Tuning a minibinder against an archaeal glycosyl transferase domain

A phenylalanine lies among isoleucines and a leucine on the target's last helix, forming a greasy ridge with glutamates nearby. The target is a glycosyl transferase family 28 C-terminal domain-containing protein from a Candidatus Diapherotrites archaeon, and the binder is a helical protein of 63 residues. Every structure and outcome here comes from computation rather than from measurement.

The target sequence, which may be one domain of the protein: MQKIIFIAVGTHPMQFNRLLEEIDKLIGNKKLVGNIFAQTGYSTYAPKHCKYSKFLDFGAFKKRMKSADLIITHGGEGIIGTALQMSKKMIIVPRLKKFNEHTNDHQLEITKAVASAGNAIAVYDIAELENALKQINEIKLKQTAHAKGIIKIIEGFLNEK

The starting binder: SPHRKLTVEEYQRALDRAFNVLKNVEDDEVIEEAFRVLEERARGNPRNMRLFRRFRRDLLAHR

The two are predicted to dock like this:
């Protein structure tokens, strides 16, 4: 039974082609294997090697998250909170201002918090995504890991300027 | 730095972000721990305490 992999770039109105292009390359090269679906949002790159949709309604989005064995996503607060509640393994590639993916670098803080809690592998340099895919298979999530992740995120909000 | 005082605007912004994370959390113990963390940061500031009480009421009603 193949792994179910959900890729979500979120609904922020800037592109996240950096993630989609690397994912598509890894699928084409057999480095990423599974039942793969991508939510591509406002990105201009259309994957060639997996199914995708620009947007999903709330029910469809939640269903894809619930069925996923692995979530690969941006540093969005909503999707990270939902994934933690569902005890999902995550690879997080934060959107960065320098790549014109967001107007600021605010996703870095939540990404660091979740990774430090052991719920996710953070990928800042997209070339490291393949290594993160290998490493994520070795992570074991404890039943209480979502609680630590959520509290660390809340603490991060209180300490951010 | 721990214990930096938050302006009303800063605290409200943290509450808005916390709402987005917590609105889908079903574990009551996690919710209560989040409330303790948020309340502690508002303690000693009457305006932020009022914001926290409204936030708690709204989140519980949303669930």
């Amino acid at each position: 039974m193949q792994k179910i992999i959900f890729i979500a770039v979120g609904t922020h109105p800037m592109q996240f082609n950096r993630l989609l292009e690397e994912i598509d390359k890894l699928i084409g090269n057999k480095k990423l294997v599974g039942n793969i679906f991508a939510q591509t949002g406002y990105s201009t790159y259309a994957p060639k090697h997996c199914k995708y949709s620009k947007f999903l309604d709330f029910g469809a989005f939640k269903k894809r998250m619930k069925s996923a064995d692995l979530i690969i996503t941006h540093g969005g607060e909503g999707i990270i909170g939902t994934a933690l509640q569902m005890s999902k393994k995550m690879i997080i590639v934060p959107r960065l201002k320098k790549f014109n993916e967001h107007t600021n670098d605010h996703q870095l803080e939540i990404t660091k918090a979740v990774a430090s809690a052991g719920n996710a592998i953070a990928v800042y340099d997209i070339a490291e995504l393949e290594n993160a895919l290998k490493q994520i298979n070795e992570i074991k999530l404890k039943q209480t890991a979502h609680a630590k992740g959520i509290i660390k995120i809340i603490e991060g909000f209180l300490n951010e300027k | 730095s721990p214990h930096r005082k938050l302006t009303v605007e800063e605290y409200q912004r943290a509450l808005d972000r916390a709402f987005n994370v917590l609105k889908n959390v079903e574990d009551d113990e996690v919710i209560e721990e989040a409330f303790r963390v948020l309340e502690e940061r508002a303690r000693g500031n009457p305006r932020n305490m009022r914001l926290f009480r409204r936030f708690r009421r709204d989140l519980l009603a949303h669930r």

The binder's first two helices lie against the ridge, while the loop between them reaches target Gln85. Each variant is made from the parent, meaning the best design so far, and compared with it.

Does Glu26Asp raise predicted binding? It doesn't; binding is flat. Binder Glu26, in the connecting loop, hydrogen bonds to target Gln85 through its backbone. The shorter aspartate keeps that bond and adds one from its side chain, while binder Arg17 and Asn24 gain hydrogen bonds to the target's backbone. Such bonds may do little more than replace bonds to water. The parent stays.

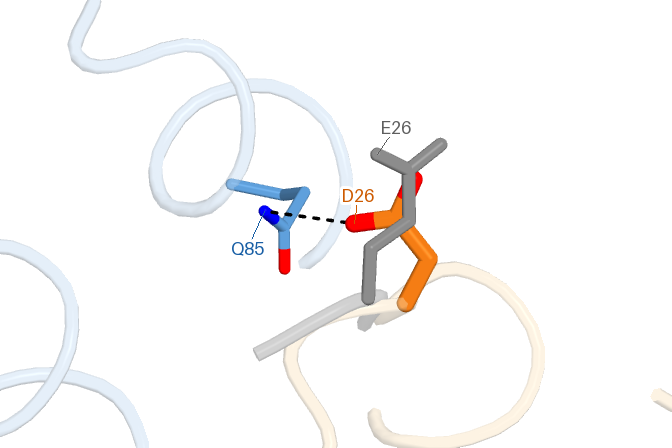
Glu26Asp beside target Gln85, with the old side chain gray, the new one orange and the target's residues blue. The close-ups each come from a single predicted structure, whose polar contacts are dashed; a bond that most other predictions lack is treated as absent in the text.

Which way does predicted affinity move with Val25Ala? Nowhere; it stays about where it was. This loop valine rests against target Gln85 and Ile150, whereas alanine reaches only Gln85. Its contact with Ile150 therefore seems dispensable here, but trimming it brings no gain, so valine remains.

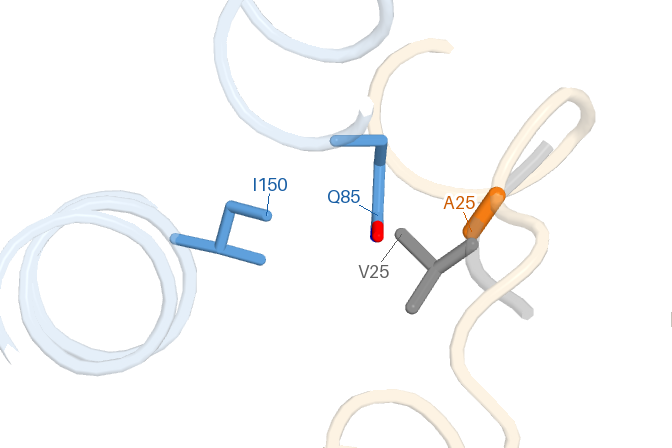
Val25Ala with target Gln85 and Ile150.

Would Leu6Gln/Ala18Gln make the binder better? Probably not; it looks far worse. In the parent, loop residue Leu6 grazes target Leu158, and Ala18 on the first helix lies just within reach of target Ile154 and Phe157. The variant cannot be placed reliably on the target, so its contacts are unknown. A long polar side chain at position 18 may fit poorly against the ridge, though neither mutation is tested alone. Both are dropped.

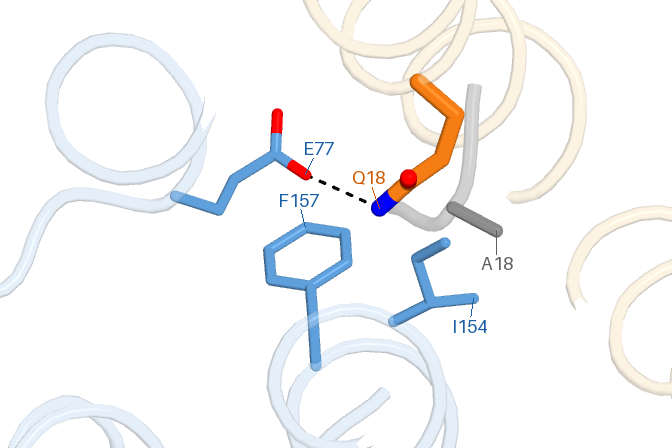
Ala18Gln with target Glu77, Ile154 and Phe157.

Does Ala14Gly/Arg17Met retain, exceed or fall short of the parent's predicted binding? It retains it. On the first helix, glycine gives up most of alanine's contact with target Phe157 and Leu158. Methionine loses arginine's salt bridges to target Glu77 and Glu160, but stays against Phe157 and reaches Glu109. New packing by binder Leu6, Ala18 and Asn20 may offset the losses. The parent is unchanged.

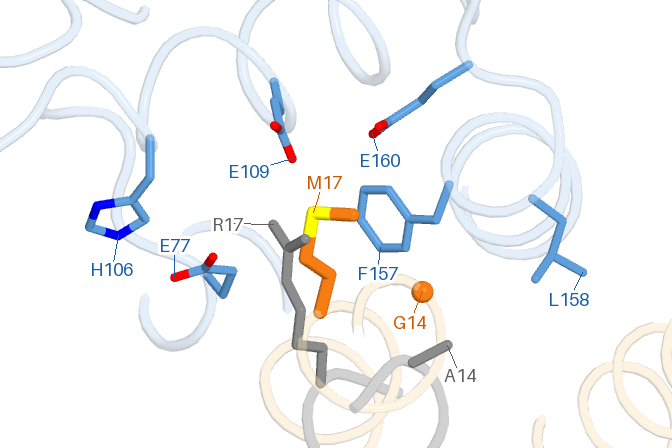
Ala14Gly/Arg17Met with target Glu77, Glu109, Phe157, Leu158 and Glu160.

Does Glu33Asp/Val37Leu strengthen modelled binding? It doesn't; binding is about level. On the second helix, aspartate keeps glutamate's contact with target Ile151. Leucine settles against target Ile154, Glu155 and Leu158, which valine only skims. The added hydrophobic bulk brings no evident benefit in this pairing, and neither mutation is kept.

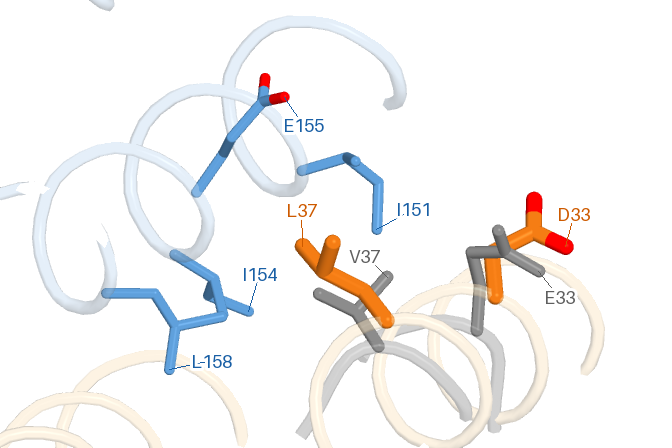
Glu33Asp/Val37Leu with target Ile151, Ile154, Glu155 and Leu158.

In which direction does computed affinity move with Ala34Ser/Pro46Ala? Upward. Ala34 on the second helix brushes target Ile151, and serine extends that light touch to Ile150 and Ile154. Position 46, on the third helix, has no lasting target contact with either side chain. Elsewhere, hydrogen bonds appear from binder Arg17 to the backbone of target His106, from binder Asn20 to target Glu77, and from the backbone of binder Asp27 to target Gln85. Removing proline may steady its helix, or serine may adjust the fit; the credit cannot be divided. Both enter the new parent.

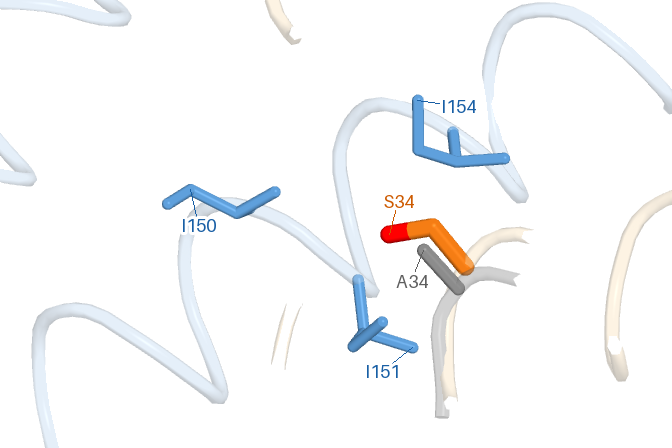
Ala34Ser with target Ile150, Ile151 and Ile154.

Would Val8Pro improve the binder? Probably not; it looks worse. Neither residue at this first-helix position stays in contact with the target. Yet the new hydrogen bonds from binder Arg17 and Asn20 disappear, and binder Val25 leaves target Ile150, although binder Glu26 gains packing against target Gln85. Proline lacks a backbone amide hydrogen and may distort the helix enough to shift distant contacts. Valine stays.

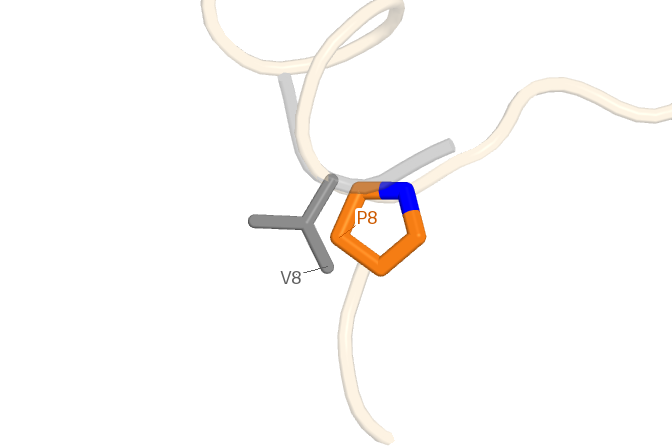
Val8Pro, with no target residue near enough to be drawn.

Does Arg4Lys/Asp27Glu match, exceed or fall short of the parent's expected binding? It falls short. Both positions lie in loops. Binder Arg4 hydrogen bonds to the backbone of target Glu160, while lysine finds no regular partner. Glutamate at 27 keeps the bond to target His146, but the backbones of binder residues 26 and 27 let go of target Gln85, and binder Asn20 loses its bond to target Glu77. The charges are unchanged, so geometry probably matters, though either mutation could be responsible. Neither is kept.

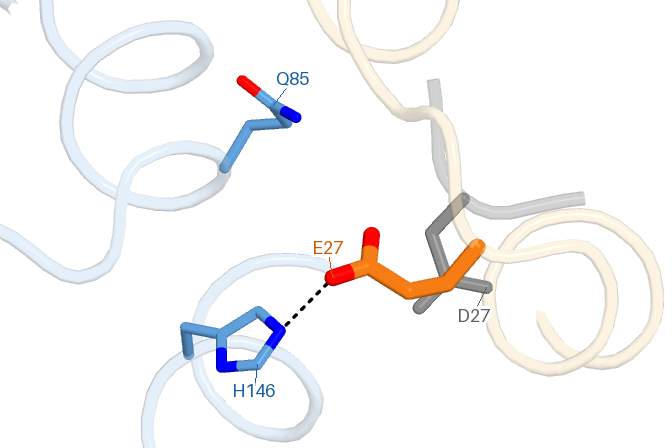
Asp27Glu with target Gln85 and His146.

Does Val37Glu raise predicted binding? It does. Valine on the second helix only skims target Ile151, Ile154, Glu155 and Leu158. Glutamate lies against Ile151, but also brings its negative charge near target Glu155, which would normally be unfavorable. The contacts do not fully explain the gain. This variant becomes the parent.

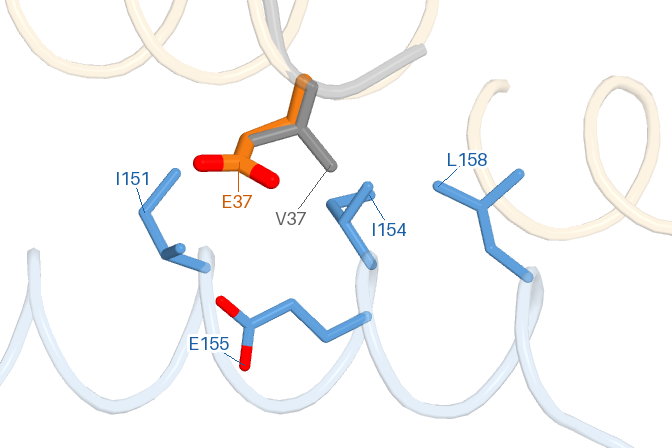
Val37Glu with target Ile151, Ile154, Glu155 and Leu158.

Where does modelled affinity go with Glu33Asp alone? It stays put. Binder Glu33 leans on target Ile151, and aspartate, one carbon shorter, now hardly reaches it. Together with the earlier paired variant, this suggests that side-chain length matters little here. The parent keeps glutamate.

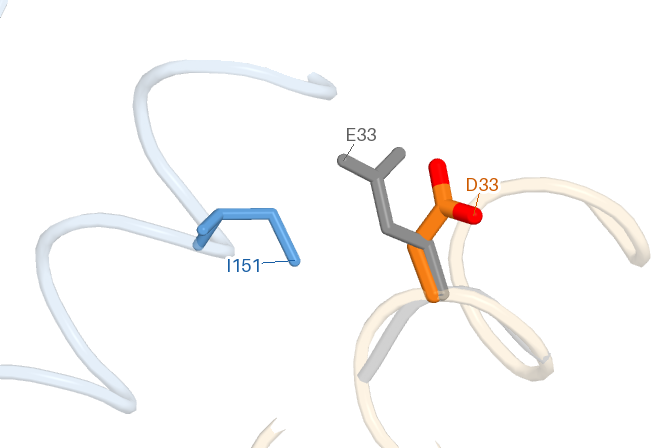
Glu33Asp beside target Ile151.

Would Val21Ala/Leu22His make a better binder? Probably not; it looks much worse. On the first helix, Val21 sits against target Glu77 and Phe157, and Leu22 against target Ile154. No dependable bound arrangement emerges for the variant. Shrinking one hydrophobic side chain and making its neighbor polar plausibly undermines the center of the interface, although their separate effects are unknown. The pair is discarded.

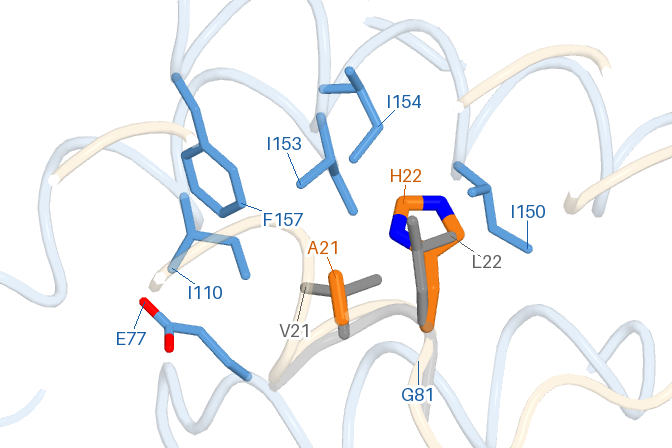
Val21Ala/Leu22His laid onto the parent's pose, with target Glu77, Ile150, Ile153, Ile154 and Phe157.

Does Tyr11Trp retain, exceed or fall short of the parent's computed binding? It falls far short. Both aromatic side chains reach from the first helix to target Leu158, but with tryptophan present, binder Ala14 loses its own packing there. The larger ring may hold this stretch of helix away from the ridge. Tyrosine remains.

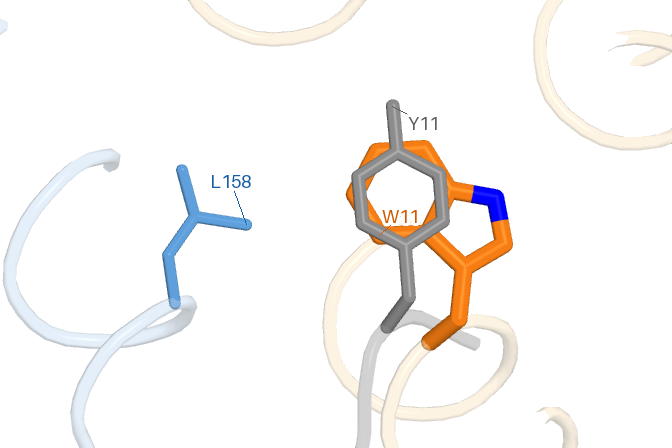
Tyr11Trp beside target Leu158.

Does Leu22Phe increase predicted binding? It doesn't; it lowers it sharply. Phenylalanine keeps leucine's contact with target Ile154 and adds Ile150. However, binder Asn20 comes off target Glu77, and binder Glu37 off target Ile151. The rigid ring may act as a wedge, gaining contact for itself while disturbing the fit of both helices. Leucine stays.

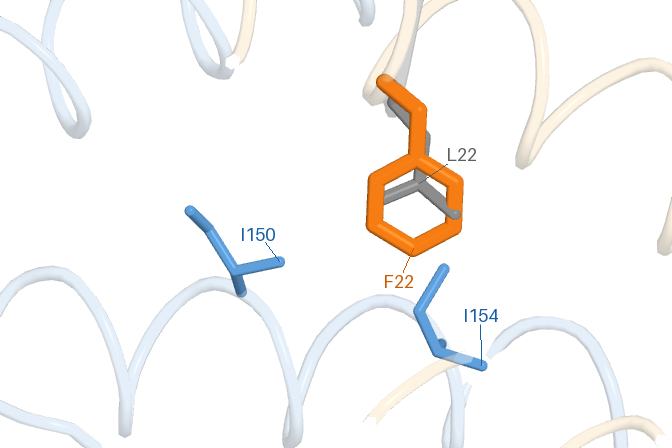
Leu22Phe with target Ile150 and Ile154.

Which way does expected affinity move with Val21Leu? Upward. Leucine preserves valine's contacts with target Glu77 and Phe157 and extends to Ile153 and Ile154. Binder Asn24 now meets target Phe58 but loses its bond to the backbone of target Gly78, and binder Asn20 leaves target Glu77. Filling more of the hydrophobic surface appears to outweigh those losses. Leu21 is carried into the new parent.

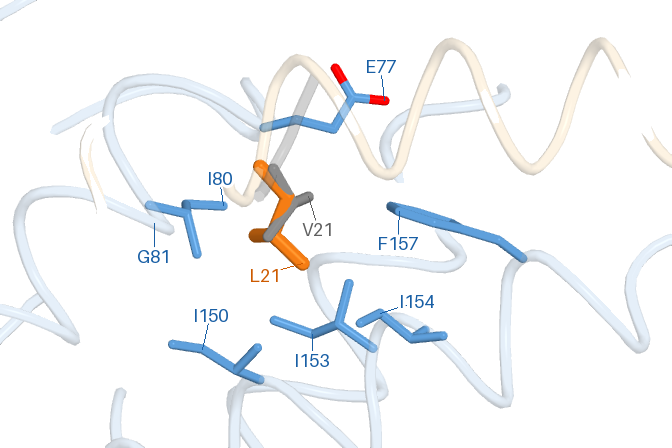
Val21Leu with target Glu77, Ile153, Ile154 and Phe157.

Would Arg17Leu make the binder better? Probably not; it looks far worse. Leucine still touches target Glu77 and Phe157 and adds Ile110, but cannot make arginine's salt bridges to Glu77 and Glu160 or its bond to the His106 backbone. Binder Leu21 also loses its packing against target Ile154 and Phe157. Methionine gave up the same salt bridges without evident cost, alongside Ala14Gly in an earlier parent, so lost charge is an incomplete explanation. Branched leucine may also unsettle Leu21, one helical turn away. Arginine is kept.

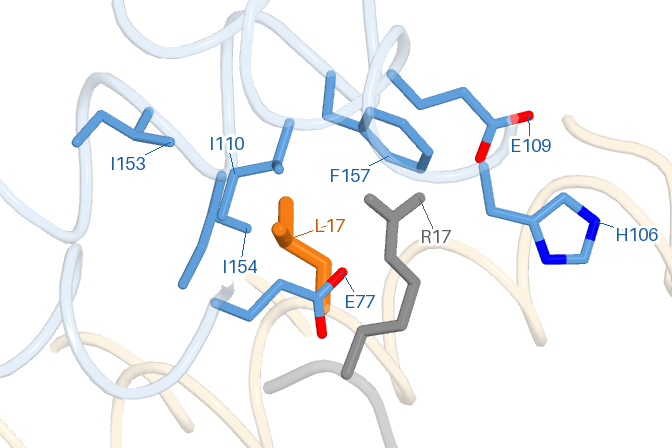
Arg17Leu with target Glu77, His106, Ile110, Phe157 and Glu160.

Does Arg4Glu retain, exceed or fall short of the parent's modelled binding? It retains it. In this parent, Arg4 only brushes target Glu160 and Lys161. Glutamate lies against Lys161 and forms a salt bridge with it. A charge pair at the very end of the target chain may be too exposed and mobile to add much. The mutation is not adopted.

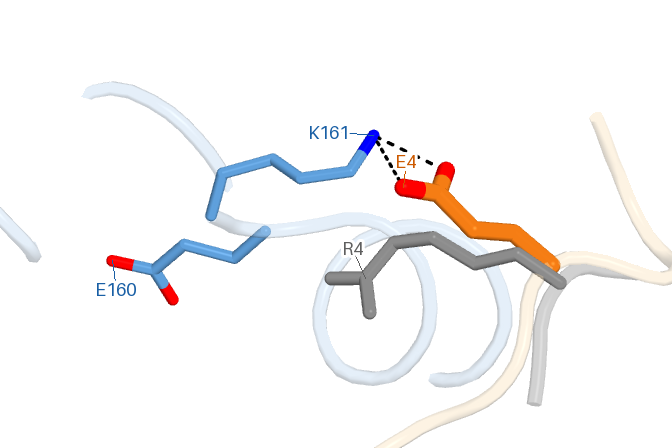
Arg4Glu with target Glu160 and Lys161.

The best design overall carries Val21Leu/Ala34Ser/Val37Glu/Pro46Ala. It is predicted to be far better than the start, and its interface is modelled with confidence.

Its sequence: SPHRKLTVEEYQRALDRAFNLLKNVEDDEVIEESFRELEERARGNARNMRLFRRFRRDLLAHR

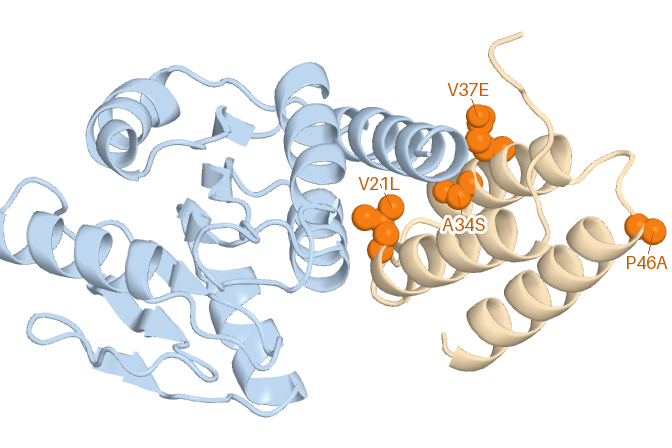
The final complex, with the target pale blue, the binder pale orange and the side chains that differ from the start as orange spheres.

What does this target want from a binder? The predictions favor closely fitted hydrophobic side chains along its ridge. Binder Leu21 covers target Ile153, Ile154 and Phe157, with binder Leu22 and Leu38 also meeting Ile154. Binder Tyr11, the small Ala14 and Arg41 gather around target Leu158, while binder Val25 and Val30 cover target Ile150. Around this core, the favored design has Arg17 between target Glu77 and Glu160, and a loop whose backbone holds target Gln85. Glutamate is favored at binder position 37, as is the pairing of Ser34 with Ala46, for less certain reasons.

The predictions argue against larger rings at binder positions 11 and 22, leucine at 17 and proline at 8, and against the pairs Leu6Gln/Ala18Gln, Val21Ala/Leu22His and Arg4Lys/Asp27Glu. Extra polar contacts at the rim seem to earn little by themselves, and added bulk is favored where it fills the ridge without dislodging the neighbors already packed there.